Designing a minibinder against a DUF3244 domain

The site on the DUF3244 domain-containing protein from Bacteroides eggerthii posed a problem of mixed chemistry. Its β-strands presented aliphatic and aromatic side chains among charged ones, so a binder had to cover nonpolar surface while finding partners for the polar groups it shielded from water.

Target sequence: MADTRSSPAILITQDNNIIYIYTDSPIQNIKITVKDETGNLVYSEYITNIYNRYPIFINNAESGIYMINLTINYTFQYYGIFDINE

The starting design had 63 residues, with a long loop between its second and third helices.

Starting sequence: EIRLRPVQAEYENRFAKNEDVRGRKIIYLYQVEDVDAAEVSEEEERELFRLVLPLYEERKAQQ

Backbone model:
């Protein structure tokens, strides 16, 4: 029987310009945005039905500080900061 | 009004047996409380950046 109390757990890993989004249970709807430190949008994607691992590629990003936002099932929002060198 | 909750320790526990994430660089996540996702404005997002940035810098300095 599924655990109705739990929401998906989210873990984000970084390999240079590649960001991997991991979940431990299926996510029906996820919106992903990445903005630079001045607020300029450098990545935006809306995805349905992800599970396990989803890669996003931040191409042509300048060195600097970025903020990633995840909106899960239109309700749960998460923010994280990372940097890209080079 | 925006409040952030750290969720990372709980979530890392749920991935403790996942071999694919082992050894990878992790981006620390903070969950937004009491804000409807459809209603987050650009002004609120700038406030979130100001709140999260020093937490990121503190964590980075502890490495």
């Amino acid at each position: 029987m599924a655990d109705t109390r739990s929401s998906p757990a989210i873990l984000i890993t970084q390999d240079n310009n590649i960001i991997y989004i991991y979940t431990d249970s299926p996510i029906q709807n996820i919106k992903i945005t990445v903005k630079d430190e001045t607020g300029n949008l450098v990545y935006s994607e809306y995805i349905t039905n992800i599970y396990n691992r989803y890669p996003i590629f931040i191409n042509n990003a300048e060195s600097g500080i970025y903020m990633i936002n995840l909106t899960i099932n239109y309700t749960f929002q998460y923010y994280g900061i990372f940097d890209i060198n080079e | 009004e925006i409040r952030l909750r750290p969720v990372q320790a709980e979530y890392e526990n749920r991935f403790a047996k996942n071999e694919d994430v082992r050894g990878r660089k992790i981006i620390y996540l903070y969950q937004v409380e009491d804000v409807d996702a459809a209603e987050v404005s650009e002004e609120e997002e700038r406030e979130l950046f100001r709140l999260v940035l020093p937490l990121y810098e503190e964590r980075k300095a502890q490495q």

Every structure here was predicted, and every judgment about binding was inferred from those predictions without any measurement.

Variant 1. Gln31Asn with Tyr56Glu was disfavored by the calculation relative to the starting design. Tyr56, in the binder's third helix, had rested on target Ile81 and Phe82 and hydrogen-bonded to Asp83. Glutamate only grazed Ile81 and would be a poor neighbor for an aspartate. In the loop, Asn31 added a hydrogen bond to the backbone of target Gln77, apparently too little to compensate.

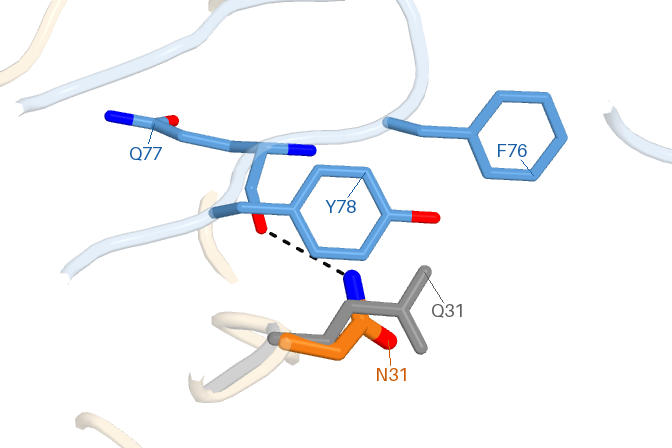
Gln31Asn beside target Phe76, Gln77 and Tyr78, with the old side chain gray, the new one orange and target residues blue. Dashes in these pictures mark polar contacts in a single prediction; the description keeps to bonds found in a majority of the models.

Variant 2. Tyr30Arg and Leu53Ile together were disfavored. Loop position 30 kept its backbone hydrogen bond to target Tyr79. In the third helix, Leu53 had bridged target Ile65 and Ile81, whereas isoleucine reached only Ile65. That loss may have mattered, although neighboring binder residues gained contacts.

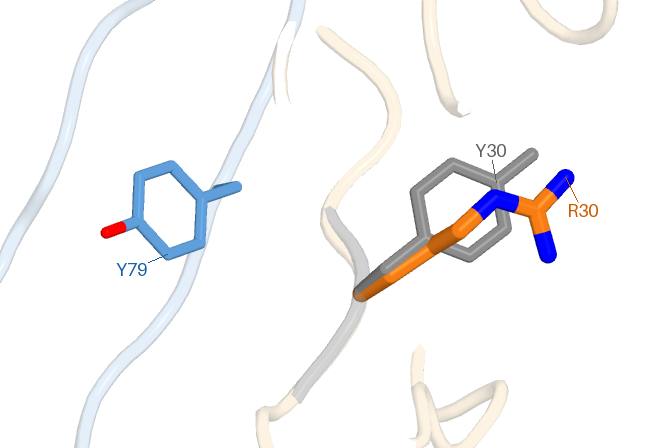
Tyr30Arg beside target Tyr79.

Variant 3. The combination of Tyr11Phe, Phe15Ile and Arg24Ile was disfavored by the calculation. Phe15, in the first helix, had covered target Ala9 to Leu11 and Tyr22 to Asp24, but isoleucine touched only Leu11. Phe11 moved into the vacancy and left target Tyr78, while Ile24 in the loop lay along target Thr13 to Asp15. Perhaps one ring could not do the work of two.

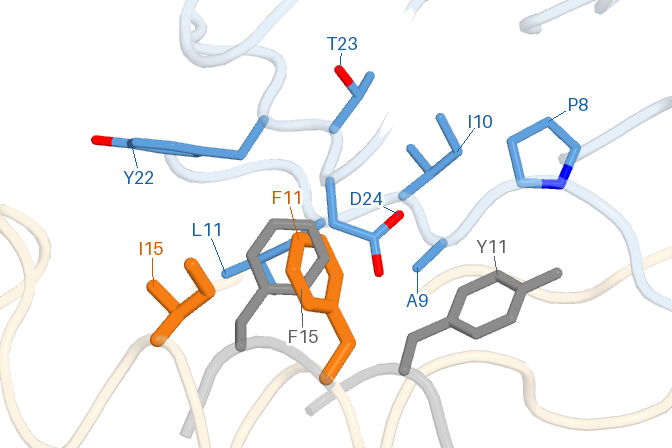
Tyr11Phe and Phe15Ile near target Ala9, Ile10, Leu11 and Tyr22.

Variant 4. Val40Ile made no appreciable difference and was not kept. This loop valine had only brushed target Gln77 and Tyr79. The larger isoleucine settled against Gln77, without evident benefit.

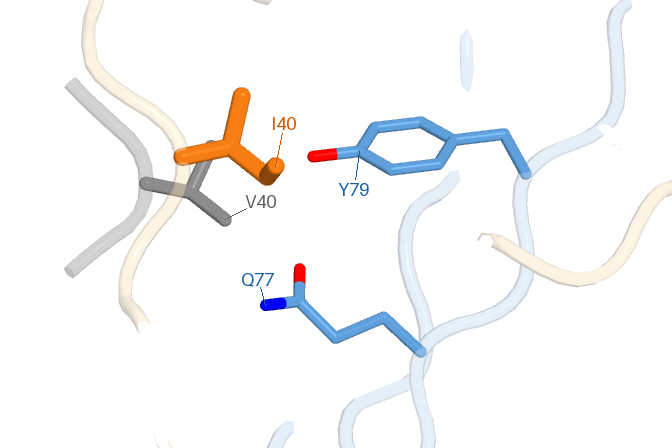
Val40Ile beside target Gln77 and Tyr79.

Variant 5. Pairing Val32His with Glu45Leu gave a design the calculation disfavored. Histidine preserved the loop's contacts with target Gln77 and Tyr79. Glu45, in the third helix, had formed a salt bridge with target Lys35, hydrogen-bonded to Tyr79 and touched Met67. Leucine merely leaned on Lys35, so the lost polar pairing was a plausible cost.

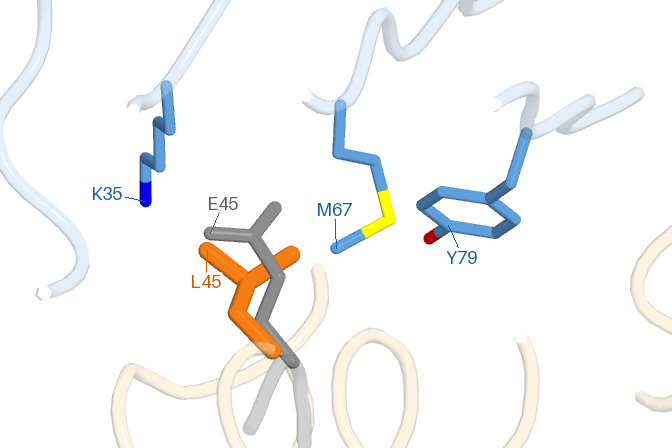
Glu45Leu near target Lys35, Met67 and Tyr79.

Variant 6. Tyr28Arg with Tyr56Gln was disfavored. Loop position 28 hardly met the target with either side chain. Gln56 still contacted target Ile81 and hydrogen-bonded to its backbone, but gave up Phe82 and Asp83. Alongside variant 1, this suggested that the site suited tyrosine's broad ring and distant hydroxyl.

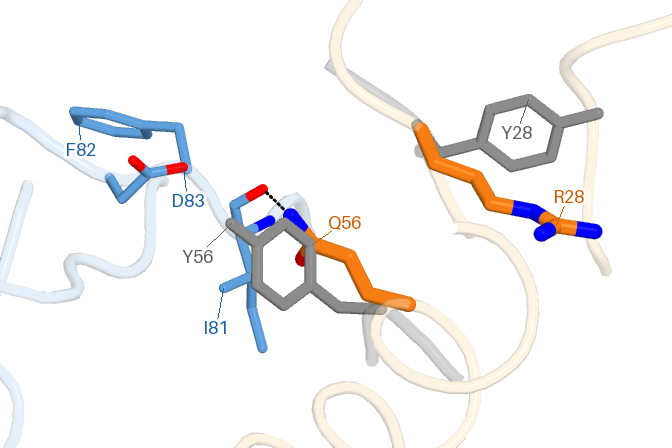
Tyr56Gln and Tyr28Arg with target Ile81, Phe82 and Asp83.

Variant 7. Gln8Gly, Glu12Gln and Phe49Leu were jointly disfavored by the calculation. Phe49, in the third helix, had spanned target Glu37, Ile65, Met67 and Ile81, and leucine missed Ile65. Binder positions 8 and 12 had scarcely touched the target, but glycine could also have loosened the first helix.

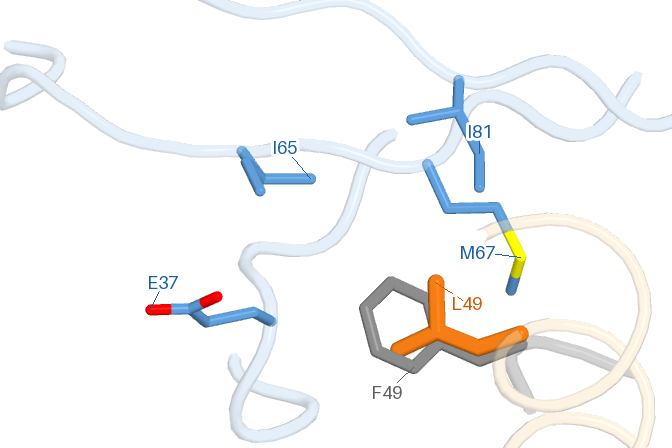
Phe49Leu among target Glu37, Ile65, Met67 and Ile81.

Variant 8. Arg14Leu, Lys25Gln and Val32Ser came out about level with the best design so far and were not adopted. In the first helix, Leu14 traded arginine's salt bridge to target Asp24 for broad contact around Leu11 and Tyr22. In the loop, Gln25 lost the salt bridge to target Asp83, and Ser32 released Gln77. Gains and losses may have canceled.

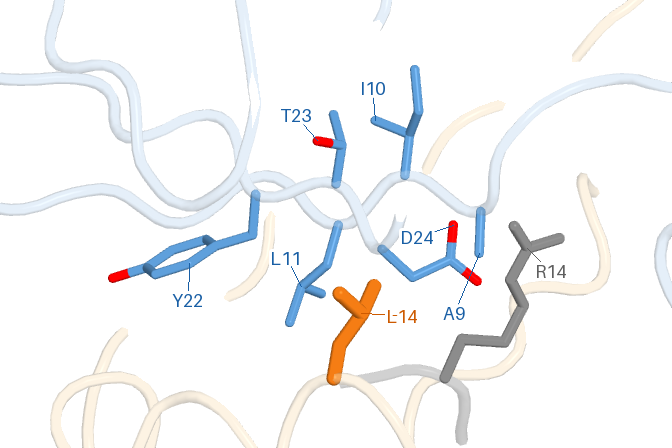
Arg14Leu near target Ala9, Leu11, Tyr22 and Asp24, with the old binder superimposed on the new pose.

Variant 9. Ile27Trp, made alone, was strongly disfavored. The loop isoleucine had nestled among target Ile12, Gln14, Ile19, Gly80 and Phe82. Tryptophan kept the backbone bond to Ile12 and added a hydrogen bond to Gln14, but lost the packing against Ile12, Ile19 and Gly80. The indole was probably too bulky for this hydrophobic recess.

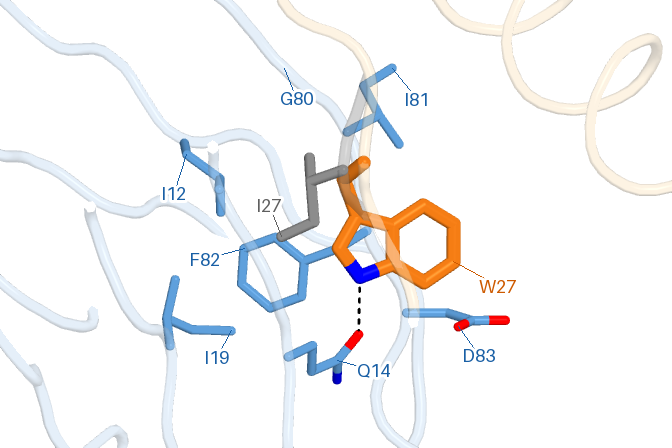
Ile27Trp among target Ile12, Gln14, Ile19, Gly80 and Phe82.

Variant 10. With Val32Leu and Phe49Met, the calculation showed no real preference, and the starting design stood. Leu32 reproduced valine's contacts, while Met49 held target Met67 and Ile81 but left Glu37 and Ile65. Losing Ile65 was therefore unlikely to explain variant 7 by itself.

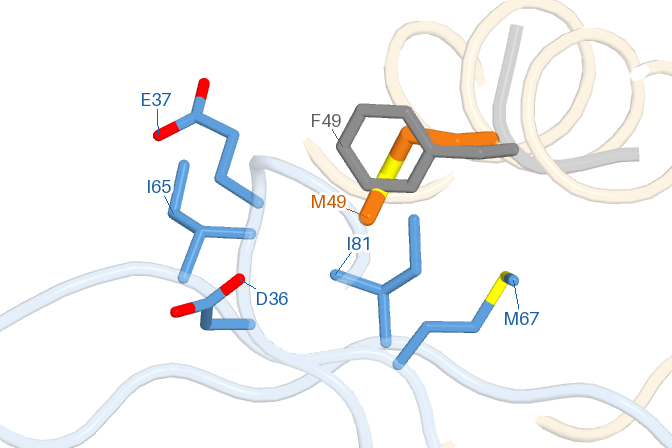
Phe49Met near target Glu37, Ile65, Met67 and Ile81.

Variant 11. Arg24Val plus Tyr30Gly was heavily disfavored by the calculation. The contacts explained little: Val24 still touched target Thr13 and Gly30 kept the backbone bond to target Tyr79, although binder Asp20 stopped packing against target Tyr22. Glycine might have made the loop harder to order.

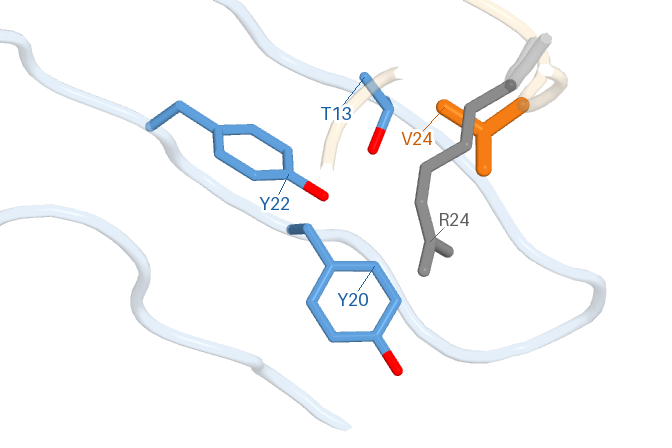
Arg24Val near target Thr13, Tyr20 and Tyr22.

Variant 12. Tyr11Phe with Val40Ile was favored by the calculation and became the best design so far. With binder Phe15 present, Phe11 stayed on target Ala9, Ile10 and Tyr78, shedding tyrosine's hydrogen bond to Tyr78. Ile40 made only glancing contact. Because Val40Ile alone had been neutral, the gain likely came from Phe11 or the pairing, perhaps because a hydroxyl was costly to bury there.

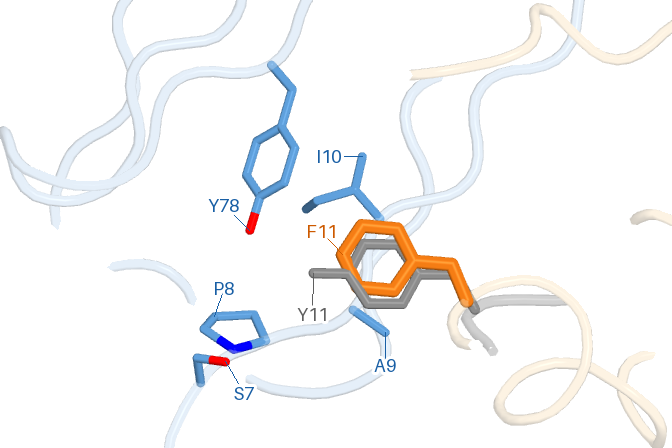
Tyr11Phe beside target Ala9, Ile10 and Tyr78.

Variant 13. Adding Leu48Ile was favored, and the mutation was carried forward. Both isomers lay against target Tyr79 from the third helix. Nearby, binder Glu45 regained a hydrogen bond to that tyrosine, lost in variant 12, and binder Ile40 closed on target Gln77. The branched side chain may have helped by seating its neighbors better.

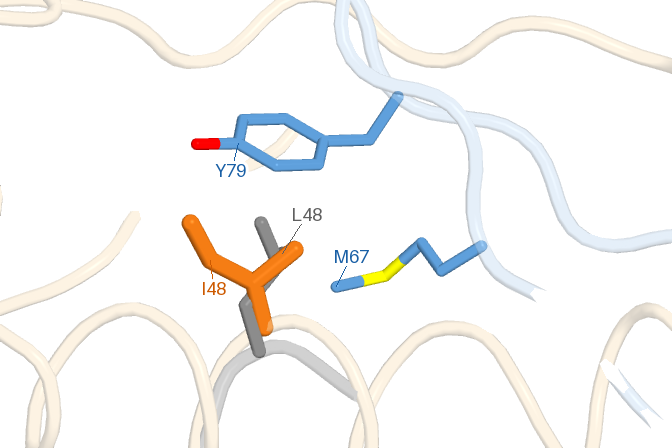
Leu48Ile near target Met67 and Tyr79.

Variant 14. Gly23Leu, Lys25Pro and Val32Pro were favored as a set, and all were kept. Leu23, in the second helix, made no lasting target contact. Pro25 retained the backbone bond to target Gln14 but surrendered the Asp83 salt bridge. Pro32, lacking an amide hydrogen, lost the backbone bond to target Gln77 yet rested against Gln77 and Tyr79. All three mutations restricted backbone freedom, so a more preorganized binder was a reasonable inference, though none was tested alone.

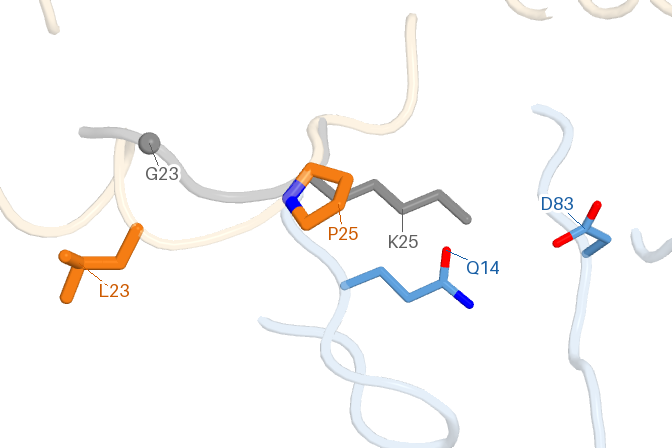
Lys25Pro and Gly23Leu with target Gln14 and Asp83.

Variant 15. Ala9Glu with Gln31Arg was disfavored against the best design so far. Position 9, in the first helix, stayed clear of the target, and Arg31 added target Phe76 to the existing Tyr78 contact. These local contacts offered no explanation, though binder Arg24 lost hydrogen bonds to target Thr13 and Tyr22.

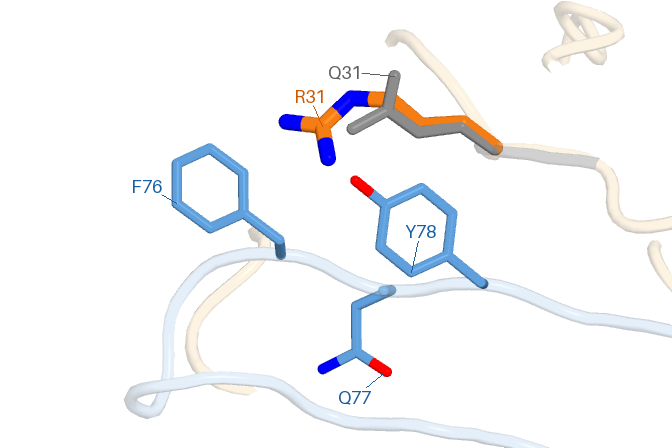
Gln31Arg beside target Phe76, Gln77 and Tyr78.

Variant 16. Gln31Met, Pro32Asn and Phe49Arg together were strongly disfavored by the calculation. Met31 stayed on target Tyr78, and Asn32 restored the backbone bond to target Gln77 but lost proline's packing. Arg49 kept target Met67 and bonded to the Asp36 backbone, abandoning Glu37, Ile65 and Ile81. A charge on that largely nonpolar patch was a likely contributor.

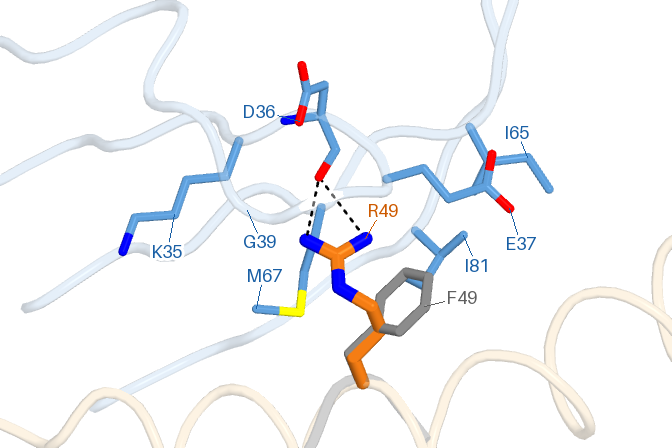
Phe49Arg near target Asp36, Glu37, Ile65, Met67 and Ile81.

The best design overall was variant 14, carrying Tyr11Phe, Gly23Leu, Lys25Pro, Val32Pro, Val40Ile and Leu48Ile. The calculation favored it over the start by a wide margin, and its interface was predicted with confidence.

Final sequence: EIRLRPVQAEFENRFAKNEDVRLRPIIYLYQPEDVDAAEISEEEEREIFRLVLPLYEERKAQQ

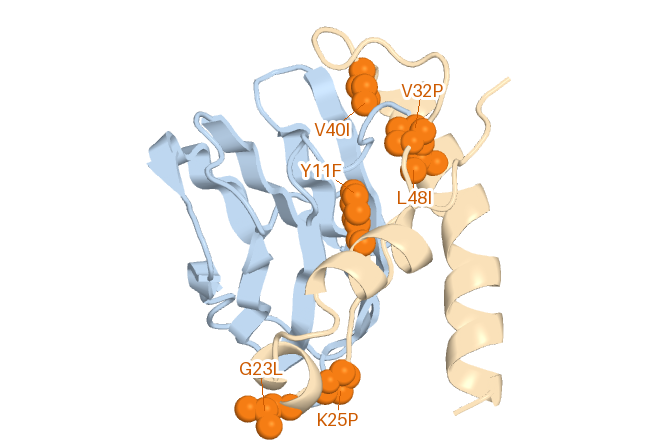
The final complex, with the target pale blue, the binder pale orange and side chains that differ from the start as orange spheres.

The predictions favored a binder whose loop made backbone hydrogen bonds to target Ile12, Gln14 and Tyr79, flanked by well-fitted nonpolar side chains. On the binder, that meant compact Ile27 in its recess, phenylalanines at 11 and 15, Ile48 against target Tyr79, and Phe49, Leu53 and Tyr56 around target Ile81, with methionine apparently tolerated at 49. Binder Glu45 supplied a charged partner for target Lys35, and prolines at 25 and 32 belonged to the preferred loop.

The clearest thing to avoid was tryptophan's bulk at binder position 27. Less certainly, since these mutations came with others, the predictions argued against arginine at 49, glycine at 30, aliphatic replacements for Arg24 or Glu45, and removing the ring at 15 or 56.